# Side-chain replacements in a minibinder against an acyl carrier protein

The target was an acyl carrier protein from Actinomycetes.

Target sequence: MDALMNQSAALRFVAEAVEEVAGIPAEEVEPGKSLVDDLGIDSLSMVEIAFTLQRQAGDEIPDEELATITTVQDLVDLVRERVEHSQ

Starting binder sequence: SLALEDLSDEEMQDVGQILLRILARKFRARKRRILRELYFGEEDEELAEEEEAADAIVEEILGSLNKKDRRKAKRIVRRIEREIEKALIAEVLN

Predicted structure:
């Protein structure tokens, strides 16, 4: 099923945000990668990326969700869930 | 009801993104200043001035908004500052 934003579209949006904020080539931003351990994204960049991505859904990200984000897939899931809830 | 010229939700998101960029730069300057003081014992006046300049720009943006939109934008600023400060403290002290 195609939700409002499918996995590939959400991944592309996340990868572009990661590249814009942290300078990591979008092609290296793969779903299974750890943002800190594999991609070397620091804590400030993590927050900046997360807030950049909330623009897609228009809702603020709860502090508790920010604390749970560790992988690229976590960001993808965040984008997809927020788009679905904004309907 | 009145026909007020409020920002749309999309326009408020754009303002929020601008504020995010400015605040992220401010706290990166703060991070560099803290680390420079911690590792080299040096106070860096230029980095402190960058933080103050960022604050001035944020105030200018907030001052350009009507009362309703300024309240919304201030809430966004406080949220961004809180999350970035938490991340900075965790990174520098750990």
């Amino acid at each position: 099923m195609d939700a409002l934003m499918n996995q590939s579209a959400a991944l592309r949006f996340v990868a572009e945000a990661v590249e814009e904020v942290a300078g990591i080539p979008a092609e290296e931003v793969e779903p299974g990668k750890s943002l800190v351990d594999d991609l070397g994204i620091d804590s400030l960049s993590m927050v900046e990326i997360a807030f950049t991505l909330q623009r897609q859904a228009g809702d603020e990200i709860p502090d508790e969700e920010l604390a749970t984000i560790t992988t690229v897939q976590d960001l993808v899931d965040l984008v997809r869930e927020r788009v679905e809830h904004s309907q | 009801s009145l026909a007020l010229e409020d920002l749309s939700d999309e326009e408020m998101q754009d303002v929020g993104q601008i504020l995010l960029r400015i605040l992220a730069r401010k706290f990166r300057a703060r991070k560099r200043r803290i680390l420079r003081e911690l590792y080299f014992g040096e106070e860096d006046e230029e980095l402190a001035e960058e933080e103050e300049a960022a604050d001035a720009i944020v105030e200018e943006i907030l001052g350009s908004l009507n009362k309703k939109d300024r309240r919304k934008a201030k809430r966004i600023v406080r949220r961004i500052e809180r999350e970035i400060e938490k991340a900075l403290i965790a990174e520098v002290l750990n």

All structures and binding changes described here were computed predictions, not laboratory measurements.

Candidate 1. K86T replaced a lysine in the binder's third helix that formed a salt bridge with target D63. Predicted engagement of the target waned sharply compared with the starting design. The variant could not be placed on the target with confidence. Threonine is short and uncharged, so losing the attraction to D63 was a plausible cause, and the starting design remained the running best.

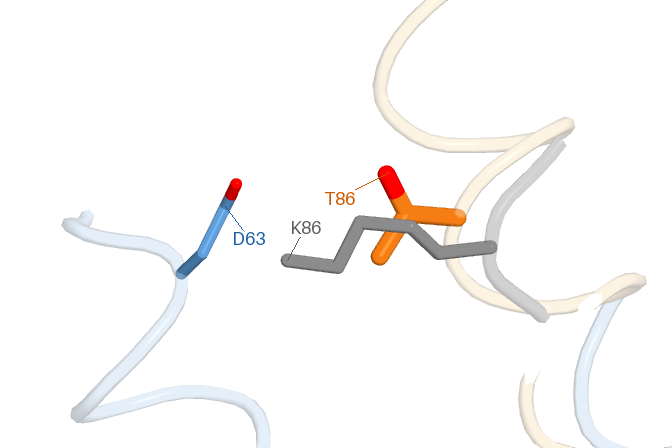
Binder replacement K86T near target D63, with the old side chain in gray, the new one in orange and the target residue in blue. The close-ups each come from a single predicted structure, whose polar contacts are dashed; some don't hold up in repeat predictions, and the text doesn't count them.

Candidate 2. R79Y and A87R both altered the third helix. Binder R79 had rested on target F51, formed salt bridges with E60 and D63, and hydrogen-bonded to the backbone of I61, while binder A87 lay against target S43. The computed call on the pair was much worse, and no reliable binding arrangement emerged. Tyrosine may have forfeited the charge pairing, or arginine may have crowded S43, but the effects could not be separated.

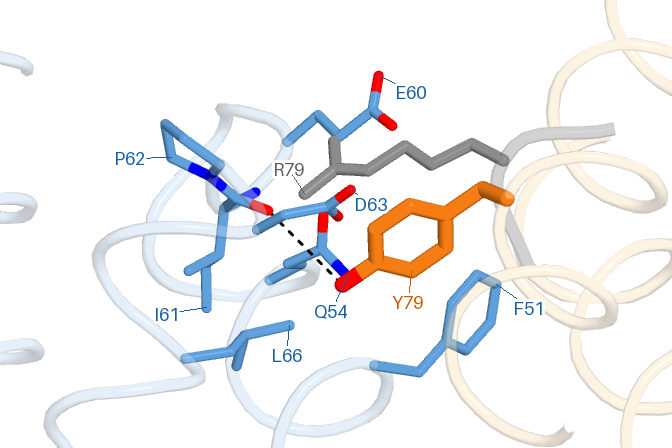
Binder replacement R79Y with target F51, E60, I61 and D63.

Candidate 3. I80W and E83M changed third-helix residues that both touched target F51, with binder E83 also sitting near the similarly charged target D63. Incorporating them was predicted to reduce affinity. The binder's position became uncertain. Removing a repulsion between acids might have helped in principle, but any benefit was apparently outweighed, perhaps by the bulk of tryptophan beside F51.

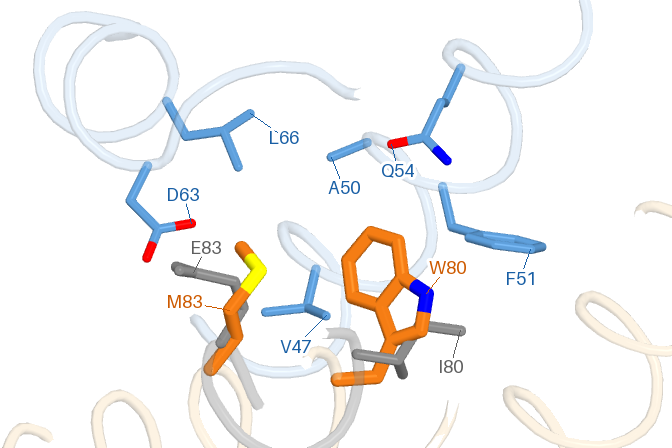
Binder replacements I80W and E83M with target V47, F51, D63 and L66.

Candidate 4. R79W and E83Y put aromatic rings at binder positions that had contacted target F51, the first of which also paired with target E60 and D63. With these replacements, the modelled binder appeared to hold the target far less tightly. There was no trustworthy complex to inspect. The rings may have been too large for the space, and tryptophan could not supply arginine's positive charge.

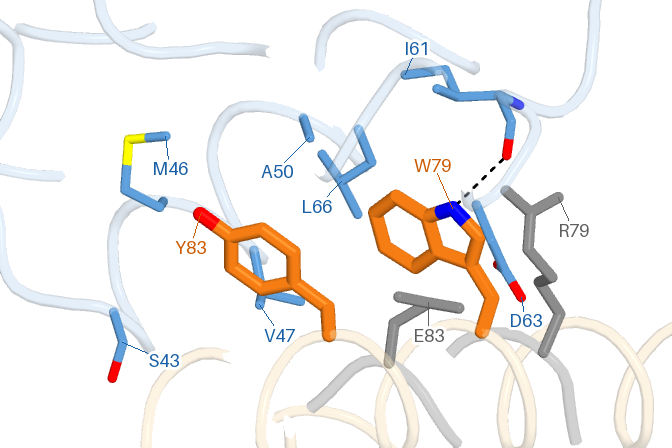
Binder replacements R79W and E83Y with target V47, I61, D63 and L66.

Candidate 5. F27V shortened a first-helix residue that only grazed target L44, and R79K exchanged the arginine facing target F51, E60, I61 and D63 for another basic residue. Computed engagement fell steeply, leaving no dependable placement. Keeping a positive charge at binder position 79 was therefore not enough in this pairing. Lysine lacks arginine's flat, hydrogen-bonding guanidinium group, although valine, a relatively poor helix former, could also have been responsible.

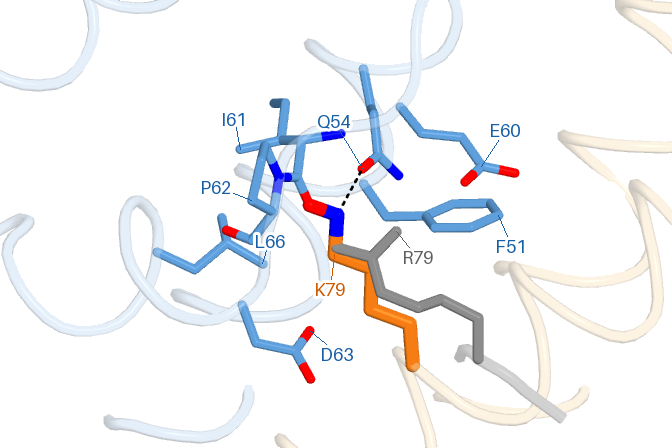
Binder replacement R79K with target F51, E60, I61 and D63.

Candidate 6. Q17M replaced a first-helix glutamine that touched and hydrogen-bonded to target T52, while A87I enlarged the alanine beside target S43. The predicted verdict was much worse. The binder found no well-defined seat on the target. Either the missing polar group or crowding by the branched isoleucine could have accounted for this.

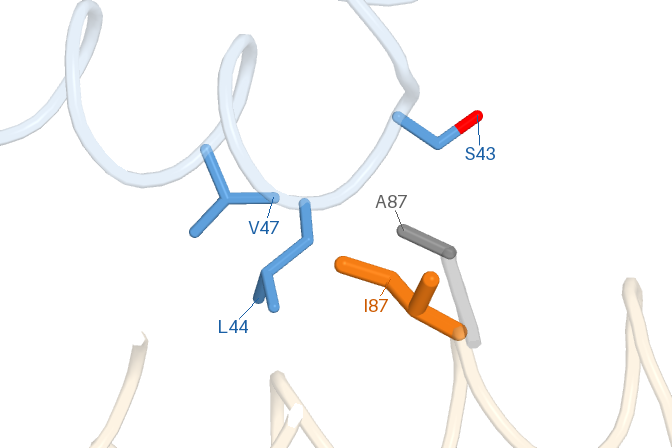
Binder replacement A87I with target S43, L44 and V47.

Candidate 7. Q17Y changed only the glutamine that bonded to target T52. Incorporating it was expected to leave affinity about the same. The tyrosine hydrogen-bonded to target E20 and leaned on target R55, apparently trading old contacts for comparable ones, and it was not carried forward. The glutamine's bond to T52 thus seemed replaceable, which cast some suspicion on A87I in the previous candidate without isolating it.

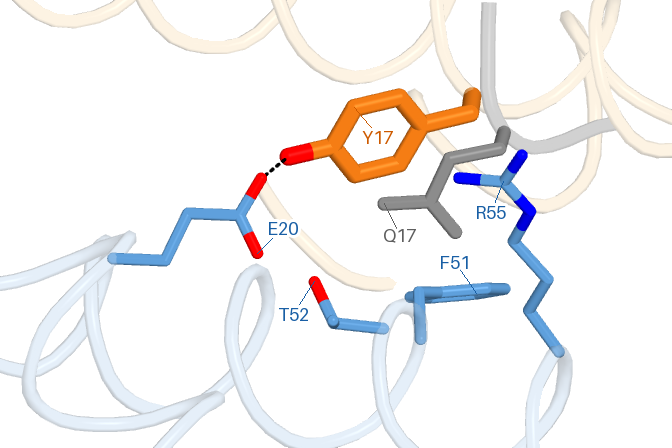
Binder replacement Q17Y with target E20, F51, T52 and R55.

Candidate 8. K86M swapped the lysine paired with target D63 for a neutral side chain of similar length. With K86M, the binder appeared in the prediction to bind far less tightly, and its placement was unresolved. Methionine is flexible and suits helices, yet it fared as poorly as threonine had. Lost positive charge was the simplest explanation for both.

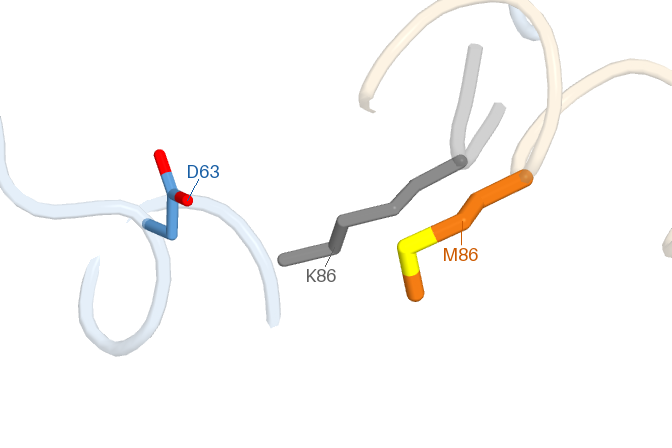
Binder replacement K86M with target D63.

Candidate 9. R79V, made alone, put a small branched residue in place of the arginine that reached target F51, E60, I61 and D63. Modelled engagement dropped markedly, and no convincing complex formed. This candidate isolated the importance of binder R79. Valine probably lacked the reach, charge and hydrogen-bond donors to engage that acidic stretch, and none of the other residues tried there had fully reproduced arginine's chemistry either.

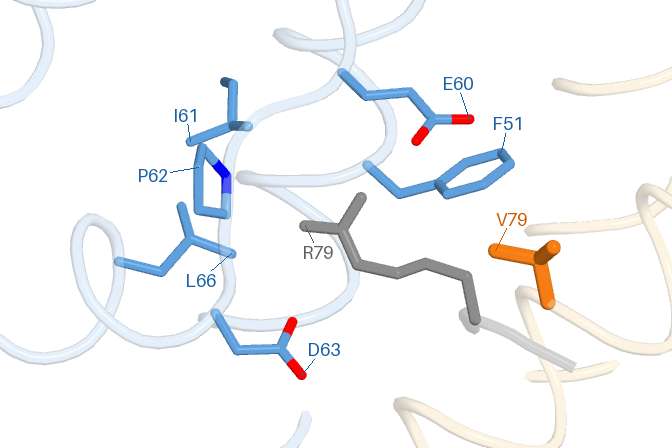
Binder replacement R79V with target F51, E60, I61 and D63.

Candidate 10. I84M replaced a third-helix isoleucine that rested against target V47. The computed call was much better, and this variant became the running best. Methionine kept the V47 contact and extended to target L44 and E48, while binder F27, K31 and A87 also settled against L44. The longer, unbranched side chain probably fitted this surface more closely, letting the first and third helices close around the target leucine.

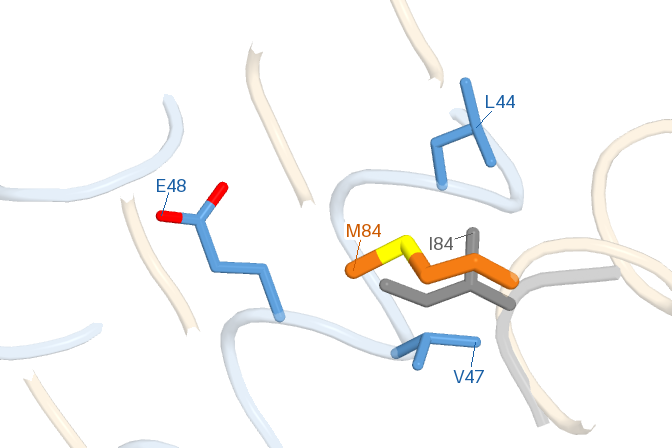
Binder replacement I84M with target L44, V47 and E48.

Candidate 11. A24K, built on the running best that now carried M84, lengthened a first-helix alanine lying against target E48. Incorporating it was predicted to reduce affinity greatly. The lysine formed a salt bridge with target E48, touched L44 and S45, and hydrogen-bonded to S45. However, the binder shifted: its R28 lost the bonds to target S45 and E48, and its K31 lost the salt bridge to target D42. The lysine seemed to compete for partners that R28 already served, so its attractive new contacts came at the expense of the existing network.

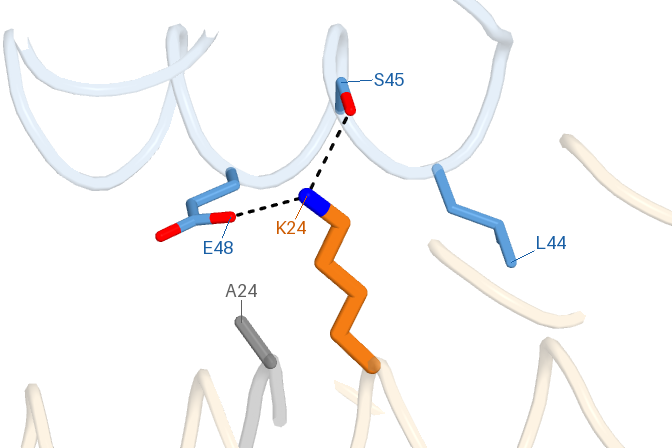
Binder replacement A24K with target L44, S45 and E48.

Candidate 12. R28P and E91S altered the first and third helices. Binder R28 had bonded to target S45 and E48, while binder E91 lay against target D42 and S43 and hydrogen-bonded to the side chain and backbone of S43. With this pair, the modelled binder appeared to bind much more loosely, and its contacts could not be read reliably. Proline probably disturbed the helix as well as removing arginine's bonds, and serine may have been too short to reach S43. Their shares of the loss remained unknown.

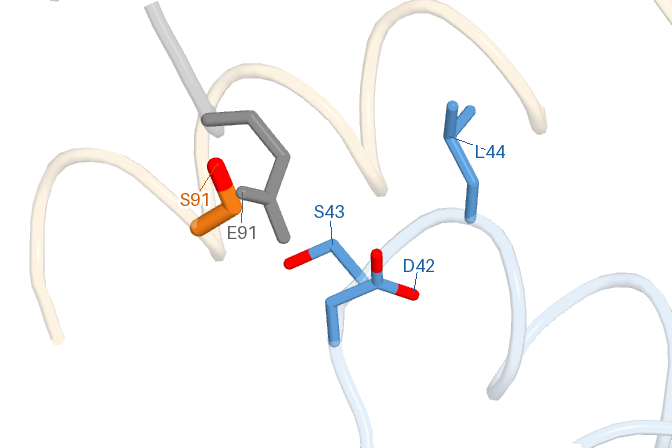
Binder replacement E91S, overlaid on the earlier design's pose, with target D42, S43 and L44.

Candidate 13. L20F and K31Q both lay in the first helix. Binder L20 had nestled against target E48 and F51, and binder K31 had paired with target D42 while touching L44. Predicted engagement weakened substantially. Phenylalanine kept leucine's partners, and glutamine kept the L44 contact without the salt bridge. Binder R28 picked up target D42 and L44, but binder F27 and M84 both lost L44, and M84 also lost target E48. The larger ring, the missing charge or both may have loosened the fit that came with I84M.

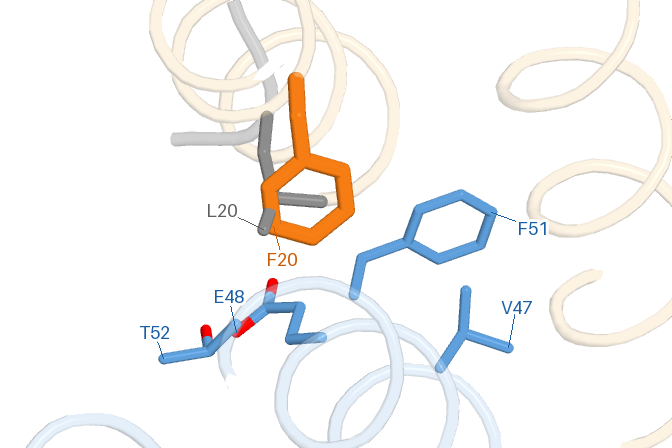
Binder replacement L20F with target V47, E48, F51 and T52.

Candidate 14. L20H changed only the leucine that met target E48 and F51. The call from the prediction was much worse, with no credible bound arrangement. A polar ring was probably a poor match for F51 and the hydrocarbon stem of E48. Together with the previous candidate, this suggested a preference for an aliphatic side chain at binder position 20, although only histidine had been tested alone.

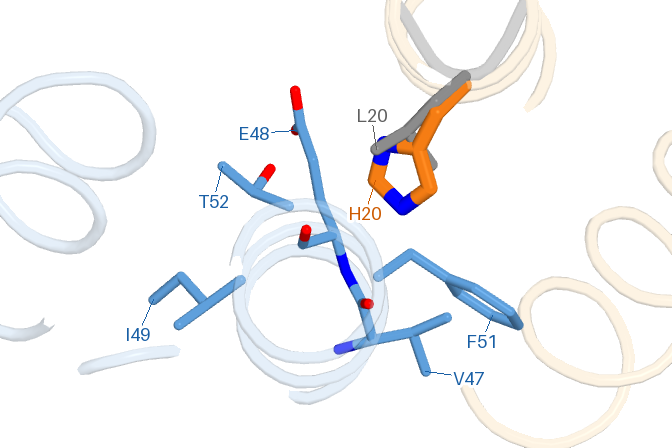
Binder replacement L20H, overlaid on the earlier design's pose, with target V47, E48, F51 and T52.

Candidate 15. A90I and E91D changed neighbours near the end of the third helix. Binder A90 had made no consistent target contact, whereas binder E91 hydrogen-bonded to target S43 and sat against the acidic D42. Incorporating both was predicted to boost affinity, and the variant became the running best. Isoleucine now touched target S43. Aspartate retained glutamate's contacts, including the close approach to D42, and added a hydrogen bond to the backbone of target L44. Because S43 and L44 begin a target helix, the shorter acid may have been better placed to meet exposed backbone NH groups. Either replacement, or both, could have supplied the gain.

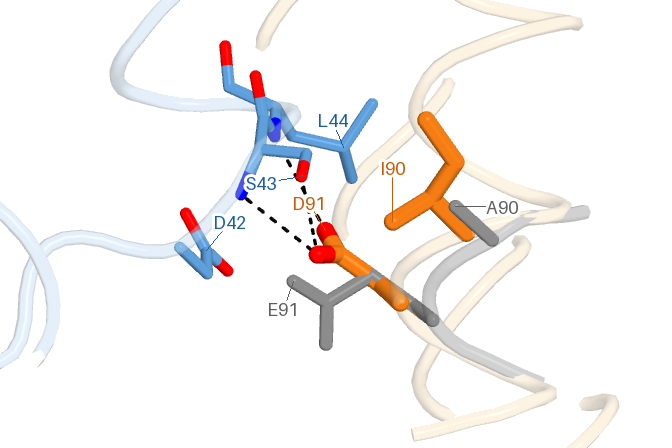
Binder replacements A90I and E91D with target D42, S43 and L44.

Candidate 16. I80L, made on the running best with M84, I90 and D91, exchanged the isoleucine against target F51 for its isomer. With I80L, the binder appeared in the prediction to bind about as tightly. Leucine still touched F51, though binder M84 lost its contact with target E48. The position seemed to tolerate a reshaped hydrophobic side chain of the same size, and the replacement was not kept.

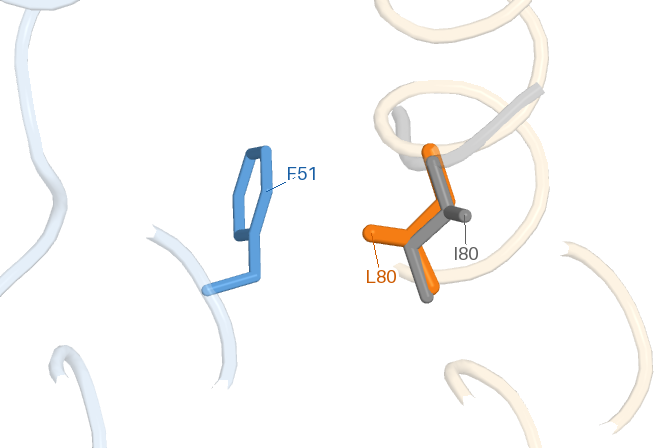
Binder replacement I80L with target F51.

Candidate 17. Q13D replaced a first-helix glutamine that lay against target R55. Computed engagement persisted essentially unchanged, so the running best stayed as it was. Despite its complementary charge, the aspartate made no lasting contact with R55 or any other target residue. It may have been too short, and the original contact probably contributed little.

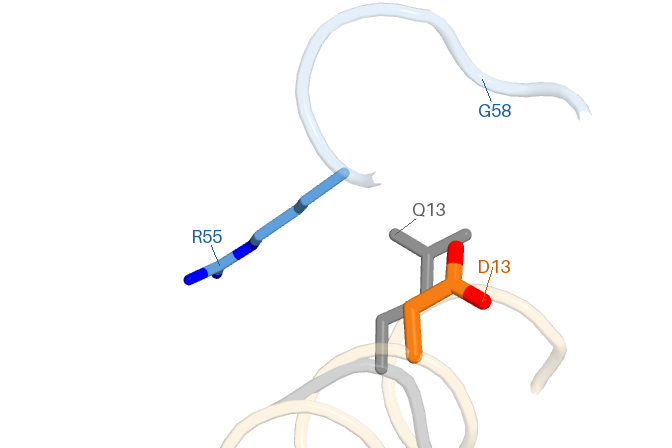
Binder replacement Q13D with target R55 and G58.

The best design overall was candidate 15, which carried I84M, A90I and E91D. It ranked far above the starting design in predicted binding, and its interface was modelled with confidence.

Final binder sequence: SLALEDLSDEEMQDVGQILLRILARKFRARKRRILRELYFGEEDEELAEEEEAADAIVEEILGSLNKKDRRKAKRIVRRIEREMEKALIIDVLN

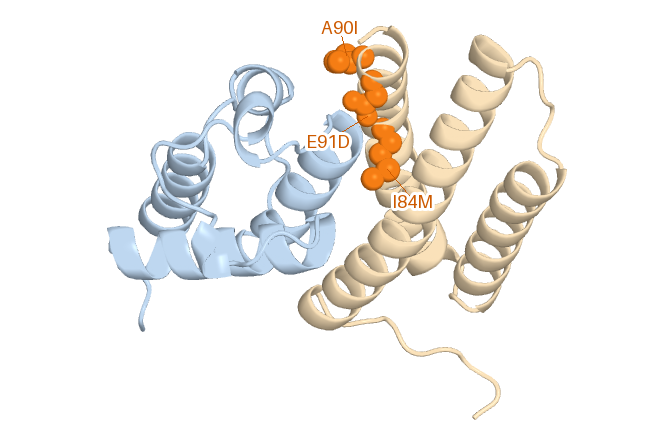
The final complex, with the target in pale blue, the binder in pale orange and the side chains from I84M, A90I and E91D as orange spheres.

The predictions favored a binder that covered target L44, V47 and F51 with closely fitting hydrophobic side chains from its first and third helices. A flexible methionine at binder position 84 gave the clearest gain. Leucine at 20 and isoleucine or leucine at 80 suited target F51, while binder F27 and the small A87 lay against target L44. At the start of the target helix bearing S43, the favored combination was a hydrophobic residue at binder position 90 with a short, hydrogen-bonding acid at 91.

Around this core, the predictions favored basic residues facing the target's acids. Binder R79 met target E60, F51 and the I61 backbone, binder R28 met target S45 and E48, and binder K31 met target D42. Binder R21, which was never varied, paired with target E20 and E48. Lysine at binder position 86 mattered in the starting design, although its salt bridge to target D63 was not among the final contacts. Binder positions 13 and 17 each tolerated a change.

The predictions disfavored removing binder R79, neutralizing K86, placing a polar ring at 20, or adding a lysine at 24 that competed with established contacts. Larger residues at 87, tryptophan at 80 and proline at 28 also appeared only in poorer variants, though always alongside another replacement.